Tuning a minibinder against a bacterial HotDog domain

This site poses the problem of covering greasy side chains while also satisfying exposed backbone. The target, a bacterial HotDog ACOT-type domain-containing protein, presents an open β-strand edge beside the glycine-rich start of a helix, with polar and charged residues around the rim. A partner has to replace the hydrogen bonds that these groups would otherwise make with water.

Target sequence: MEKVTSNICKTKDIGTYGNLFGGVMLAWVDEAAGIYAMKKTGEKHMVTLRFGEVLFRKPVKVGDIVEFYCGNGKVGNSSFSFDIKAVVDGIDVFSTDCTLVALDSEGRPKTIDQK

Starting binder, 90 residues: SEGMTIEELREELEAAVEEYKELAKKMGSSISLDEEMMEDPDFLADLFSFFFYRRAFLDADDEDSRRLRSVAVRIMRILEALKEAEEAAQ

Structure prediction before any mutation:
């Protein structure tokens, strides 16, 4: 797996129980997924179709540096599927698999041109 | 007020989250949460808000998507009631 992005958990990212908001984690995941899919396929218009099994493994706290890794990419006709995980201090805190779809200028699925 | 206890609301929350997981699994996805995060209503409210808006923003108007959104709304309502009950107990 390769490192794609990282984020620092800040005081604005947590609730009153001191844990990173679940939606903030998923927004960071979605950004990393988009970046990875665009780099691997060369497609500029990819949108997240779905997440598979979403595993929130450990809470994330203020000051944690969350590193996002992606790998095991598989190209379908108009889709790109891969694994993504988030790591804090060498420990997996989040993992999922996801599928993004390449879109044409009309917003319809387009064939991914493999070279 | 209508008083479900904190314990009753947490039982309803657990049941609603399990229903969401079953429906999501039928559609090719699911969630698994560490116990500490399952007990954090701010984490959960933000998580299920993300799922709701993502489905409303990206999904077609099919029956399975509508059911998932309906369960997410129910989860968010339970979490609001929990927050109010916990604040009232302080």
């Amino acid at each position: 797996m390769e490192k794609v992005t990282s984020n620092i958990c800040k005081t604005k990212d947590i609730g009153t129980y001191g844990n990173l908001f679940g939606g903030v984690m998923l927004a960071w995941v979605d950004e990393a997924a988009g970046i990875y899919a665009m780099k691997k396929t060369g497609e500029k218009h990819m949108v997240t179709l779905r997440f598979g099994e979403v595993l929130f493994r450990k809470p994330v706290k203020v000051g944690d540096i969350v590193e996002f890794y992606c790998g095991n990419g598989k190209v379908g006709n108009s889709s790109f599927s891969f694994d993504i995980k988030a790591v804090v201090d060498g420990i997996d805190v989040f993992s999922t698999d996801c599928t993004l779809v390449a879109l044409d200028s009309e917003g319809r699925p387009k064939t991914i041109d493999q070279k | 007020s209508e008083g479900m206890t904190i314990e009753e609301l947490r039982e309803e929350l657990e049941a609603a989250v399990e229903e969401y997981k079953e429906l999501a699994k039928k559609m090719g996805s699911s969630i698994s949460l560490d116990e500490e995060m399952m007990e954090d209503p701010d984490f959960l409210a933000d998580l299920f808000s993300f799922f709701f808006y993502r489905r409303a923003f990206l999904d077609a108007d099919d029956e399975d998507s509508r059911r998932l959104r309906s369960v997410a709304v129910r989860i968010m309502r339970i979490l609001e009631a929990l927050k109010e009950a916990e604040e009232a107990a302080q």

All structures and effects described here came from a structure prediction model, not from measurement, and real binding may differ.

In the starting complex, binder residues 30 to 34, including a short strand, paired with the target's backbone at Gly52, Val54 and Phe56. Binder helix 2 rested near target Pro59, while helix 3 lay across target Phe21, Gly22, Gly23 and Leu26. Each mutant was built from and compared with the reference, meaning the best design up to that point.

1. L58P made predicted binding much weaker. Binder Leu58, in helix 3, had only grazed target Thr48, yet the mutant could not be docked with confidence. Proline lacks the amide hydrogen that a helix needs, so it probably distorted the helix carrying much of the interface.

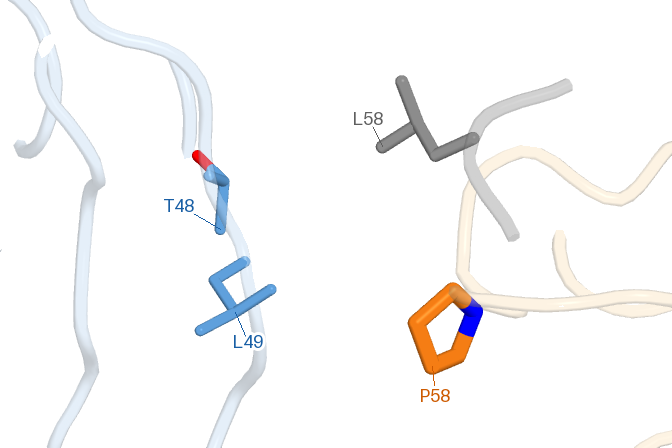
L58P superimposed on the reference pose near target Thr48 and Leu49, with the old side chain gray, the new one orange and target residues blue. Here and below, any dashes link polar atoms that lie close in one sampled model; a bond that most other predictions lack is treated as absent in the text.

2. With M37W, predicted affinity was far lower. Binder Met37, in helix 2, had nestled against target Phe56, Lys58 and Pro59, and the mutant had no reliable placement. A rigid indole was probably too bulky for a space that a flexible methionine could fit.

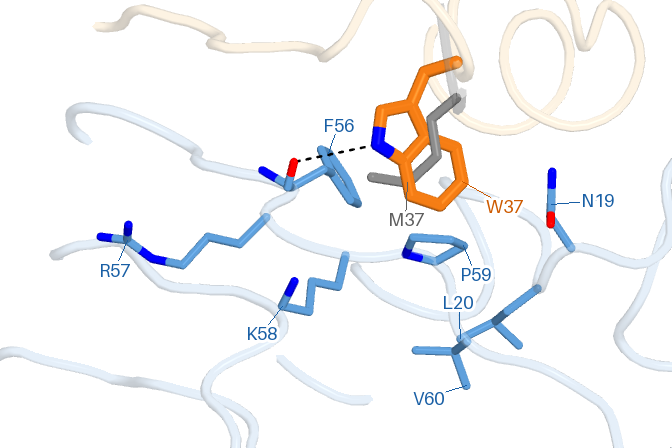
M37W beside target Asn19, Phe56, Lys58 and Pro59.

3. S29K+D46Y was computed to be strongly unfavorable, leaving the binding mode uncertain. Binder loop residue Ser29 had lain at the fringe of target Phe51 and Gly52, while Asp46 in helix 3 had hydrogen-bonded to the backbone of target Gly23 and Val24. A tyrosine ring so near the target's main chain may have clashed, though the lysine could also have contributed.

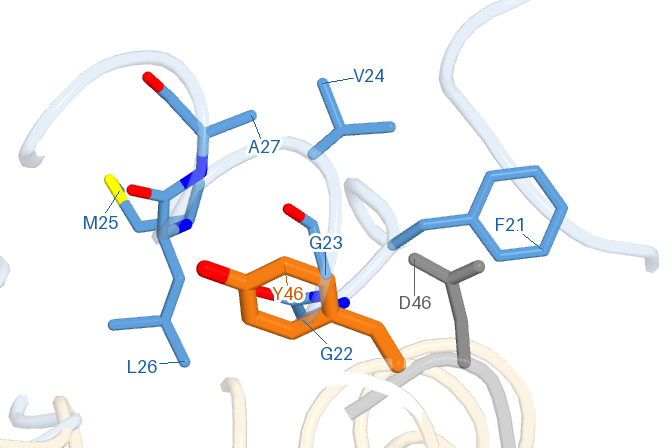
D46Y overlaid on the reference pose at target Phe21, Gly23 and Val24.

4. S30N was expected to reduce affinity sharply. Binder Ser30, just before the strand, had made backbone hydrogen bonds with target Gly52 and Val54, and no trustworthy complex emerged with asparagine. Those bonds do not involve the side chain, so the larger residue may have crowded the junction or changed the loop's shape.

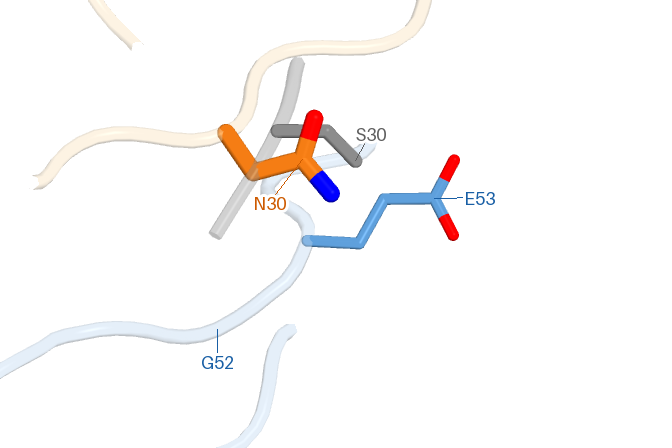
S30N next to target Gly52 and Glu53.

5. Predicted binding was weaker for R54N+E86P, and its pose was uncertain. Binder Arg54, in helix 3, had formed a salt bridge with target Asp30 and a hydrogen bond with target Thr48; asparagine is neutral and much shorter. Binder Glu86 had hardly reached target Tyr17, but proline could have disturbed helix 4, so either mutation might have been responsible.

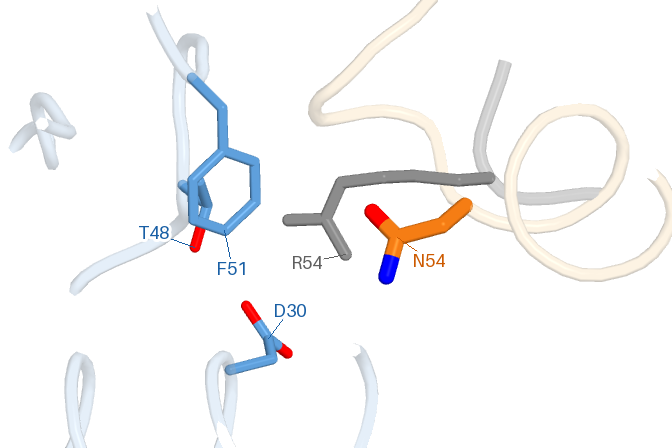
R54N with target Asp30, Thr48 and Phe51.

6. D42N+F43Q+D46S left predicted affinity about the same. In binder helix 3, Asn42 kept a hydrogen bond to target Thr16 but lost the one to its backbone. Gln43 traded phenylalanine's packing on target Phe56 for hydrogen bonds to the backbone of target Leu20 and Gly22, and Ser46 still bonded to target Gly23. Binder Phe50 gained contact with target Phe51, while the binder's strand lost its hold on target Phe56. Gains and losses may have cancelled.

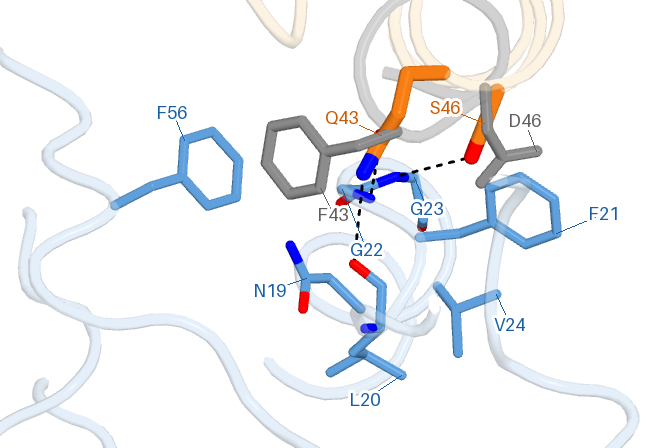
F43Q and D46S near target Leu20, Phe21, Gly22, Gly23 and Phe56.

7. I31V+S32F+F43R was computed to be highly unfavorable and gave no dependable pose. In the binder's strand, Ile31 had brushed target Val54, and Ser32 had paired with target Val54 and Phe56 while touching Leu55. Binder Phe43 had packed against target Phe21, Gly22 and Phe56. Burying arginine there seemed costly, but the strand mutations could not be cleared of blame.

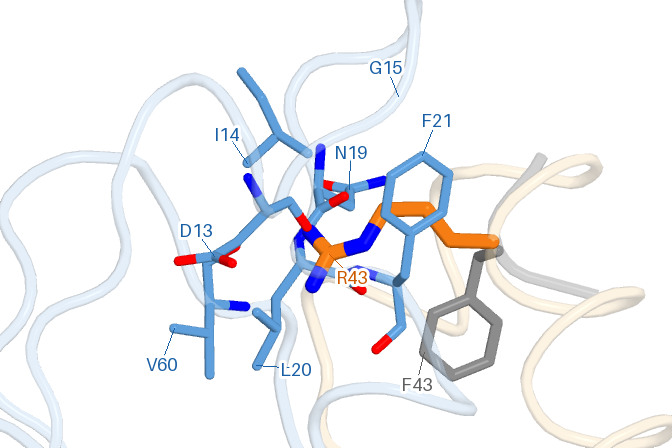
F43R placed on the reference pose near target Asn19, Leu20 and Phe21.

8. D46S alone made predicted binding much stronger, and this mutant became the reference. Binder Ser46 kept the contact with target Phe21 and the hydrogen bond to the Gly23 backbone, giving up the bond to Val24. A small neutral hydroxyl probably cost less to bury than a carboxylate. In hindsight, D42N and F43Q together had apparently offset this benefit in mutant 6.

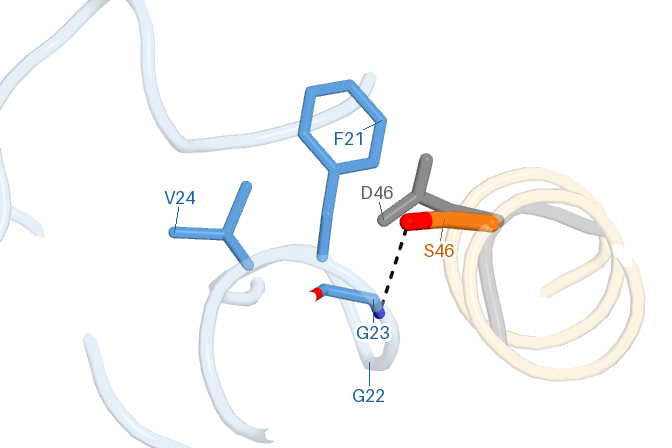
D46S against target Phe21, Gly22, Gly23 and Val24.

9. For E36D+F51Y, predicted affinity fell steeply and the complex became unreliable. Binder Glu36, in helix 2, had touched target Pro59 and formed a salt bridge with target Lys61, which a shorter aspartate might not reach. Binder Phe51, in helix 3, had packed against target Leu26, so tyrosine added a polar group at a greasy contact. This mutant could not separate the two effects.

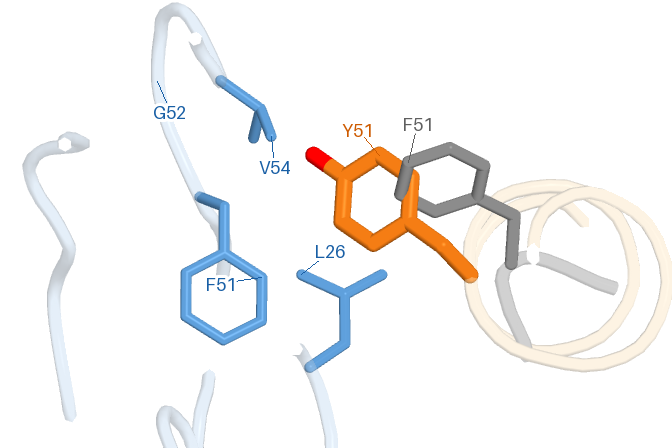
F51Y near target Leu26, Phe51, Gly52 and Val54.

10. I31L+F50L was expected to reduce affinity greatly. Binder Leu31 packed against target Val54 and Phe56, more than isoleucine had managed. In helix 3, however, binder Phe50 had covered target Gly23, Leu26, Ala27 and Phe51, and leucine reached only Gly23. Losing that broad aromatic face was the likelier cause.

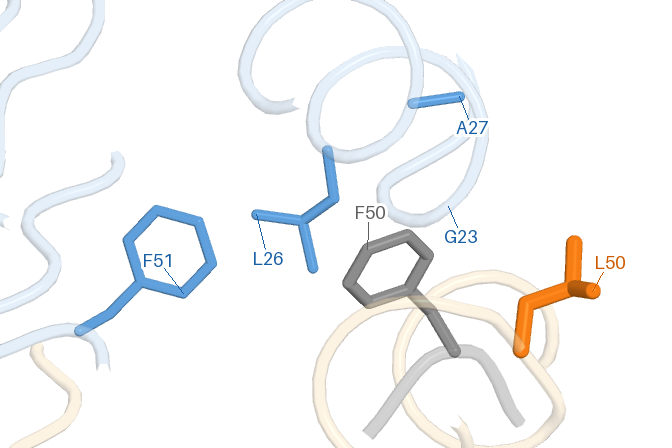
F50L with target Gly23, Leu26, Ala27 and Phe51.

11. F51Y by itself gave much weaker predicted binding. Binder Tyr51 still packed against target Leu26, and binder Ile31 even gained contact with target Phe56, so the contacts did not explain the drop. Perhaps the hydroxyl was buried without a partner. This mutation could have accounted for mutant 9, leaving the effect of E36D unknown.

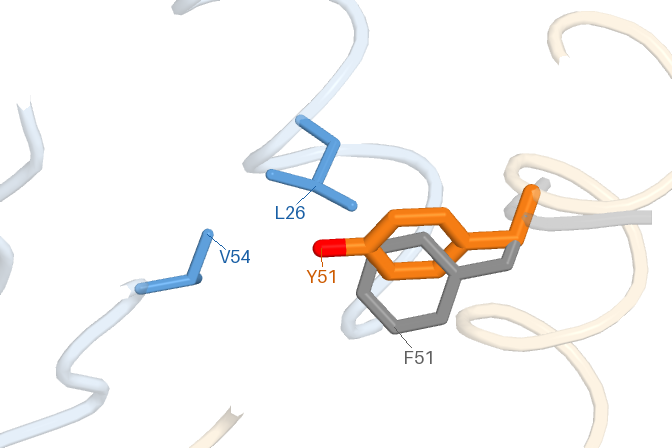
F51Y beside target Leu26 and Val54.

12. Predicted affinity was far lower with D40V+F43V, which could not be positioned reliably. Binder Asp40, in the loop before helix 3, had touched target Tyr17 and hydrogen-bonded to target Asn19, a bond that valine's side chain cannot make. At binder position 43, valine offered neither phenylalanine's broad surface nor glutamine's hydrogen bonds. Either loss could have mattered.

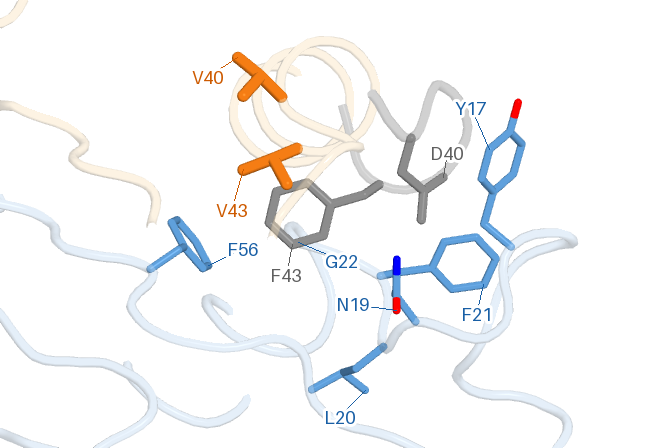
D40V and F43V mapped onto the reference pose near target Tyr17, Asn19, Phe21 and Phe56.

13. S30G+I31L was expected to enhance affinity, and both mutations entered the reference. Binder Gly30 kept the backbone bond to target Val54, while binder Ser29 took over bonding to target Gly52. Binder Leu31 again packed against target Val54 and Phe56. Glycine may have eased the junction as leucine filled the adjacent space, though neither was tested alone. The result also pointed further toward F50L as the problem in mutant 10.

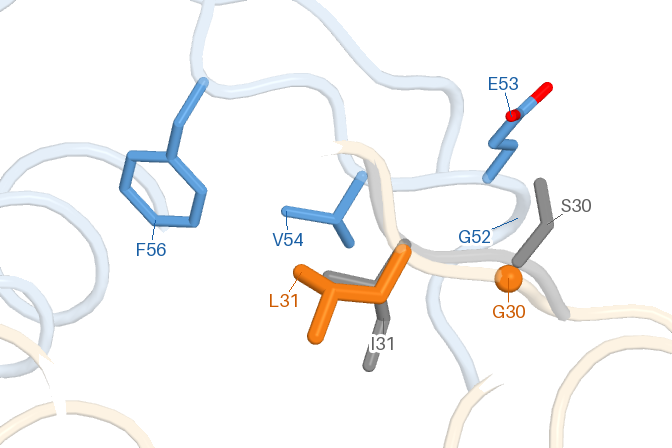
S30G and I31L along target Gly52, Glu53, Val54 and Phe56.

14. F50Y was computed to be roughly neutral and was not kept. Binder Tyr50 covered target Gly23, Leu26 and Ala27 just as phenylalanine had. The ring seemed to be what mattered, and there was apparently room for a hydroxyl here, unlike at binder position 51.

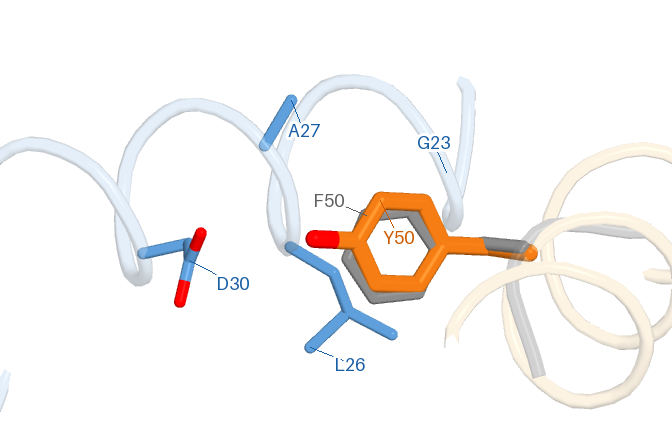
F50Y over target Gly23, Leu26, Ala27 and Asp30.

15. S32T barely changed predicted binding, so the reference stayed. Binder Thr32 preserved the backbone pairing with target Val54 and Phe56 and the packing on Leu55, and added a hydrogen bond to target Glu53. Threonine suits strands, but an exposed hydrogen bond competes with water and may have been worth little.

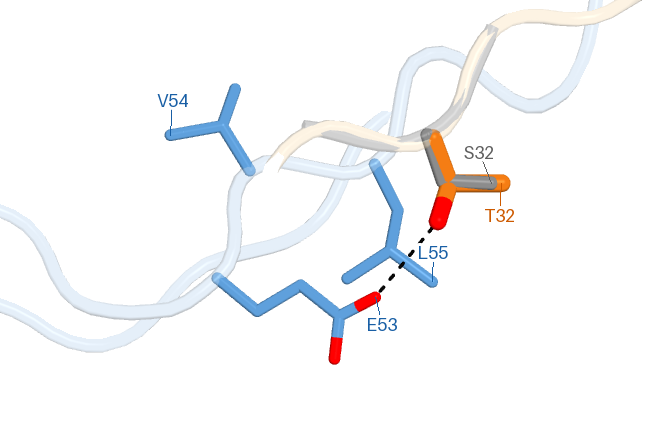
S32T alongside target Glu53, Val54 and Leu55.

16. Predicted affinity was essentially unchanged by F50Y+E86I, and neither mutation was retained. Binder Tyr50 repeated its packing on target Gly23, Leu26 and Ala27. In helix 4, binder Ile86 only skimmed target Tyr17, as glutamate had, so it was probably too distant to bury useful surface.

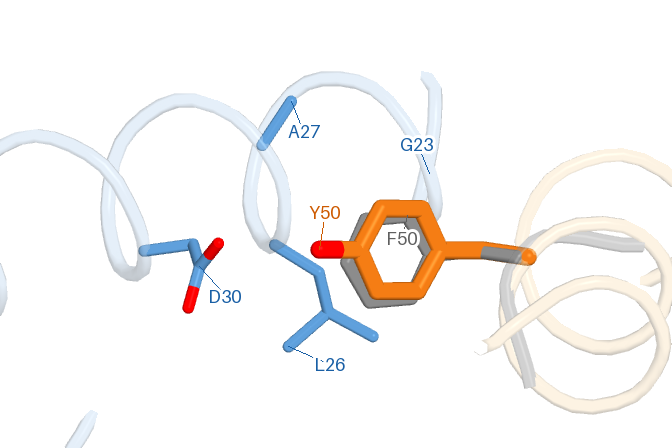
F50Y facing target Gly23, Leu26, Ala27 and Asp30.

17. L31R was computed to be very unfavorable, with no credible binding mode. Binder Leu31 had sat against target Val54 and Phe56. Arginine presumably forced a charge into that nonpolar space, right beside the strand pairing.

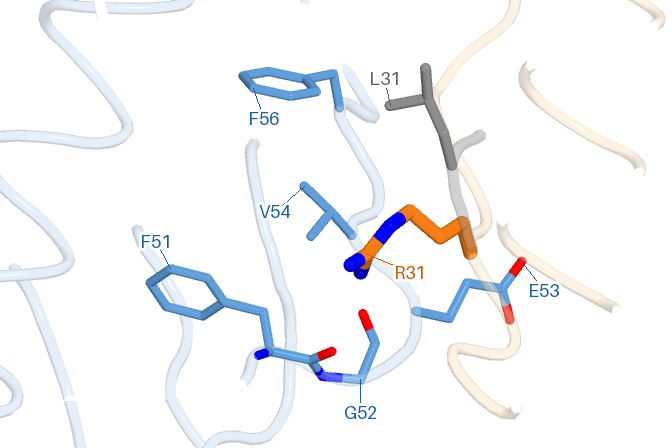
L31R superimposed on the reference pose near target Phe51, Val54 and Phe56.

18. Predicted binding was stronger with S32T+L33I+M37L, and all three mutations were kept. Binder Thr32 again bonded to target Glu53, while Ile33 made less contact with target Phe56 than leucine had. Binder Leu37 kept target Pro59 but exchanged Phe56 and Lys58 for Asn19, and binder Asp34 now packed against target Lys58. Since S32T alone had been neutral, the gain probably needed L33I, M37L or both. Isoleucine's preference for strands may have helped, but the contacts gave no clear explanation.

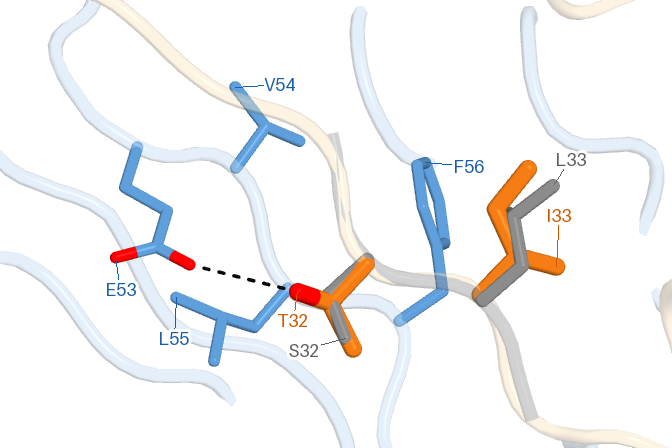
S32T and L33I along target Glu53, Val54, Leu55 and Phe56.

The best design overall was mutant 18, carrying S30G+I31L+S32T+L33I+M37L+D46S. Its interface was modelled with confidence, and its predicted binding was much stronger than that of the starting binder.

Final sequence: SEGMTIEELREELEAAVEEYKELAKKMGSGLTIDEELMEDPDFLASLFSFFFYRRAFLDADDEDSRRLRSVAVRIMRILEALKEAEEAAQ

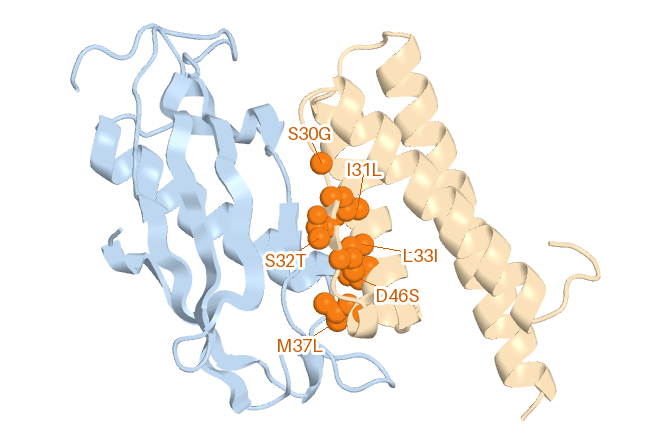
The whole final complex, with the target pale blue, the binder pale orange and side chains that differ from the start as orange spheres.

For this target, the predictions favor a binder strand paired with the backbone of target Val54 and Phe56. That strand did best with glycine at binder position 30, leucine at 31 and threonine at 32, although serine at 32 did about as well when compared directly. Binder position 37 suited a medium-sized hydrophobic residue against target Pro59.

On binder helix 3, the predictions favor a small neutral hydroxyl at 46 against target Gly23, the clearest single gain. Next to target Leu26 they favor an aromatic ring at binder position 50 and phenylalanine at 51. The best design also retained binder Phe43 and Leu47 against target Phe56, along with polar anchors from binder Asp40, Asp42 and Arg54 to target Asn19, Thr16 and Asp30 respectively, though none of these was tested alone. In the binder, the predictions argue against proline within helix 3, larger side chains such as asparagine at 30 or tryptophan at 37, arginine at 31, a hydroxyl on the ring at 51, and probably a smaller side chain at 50.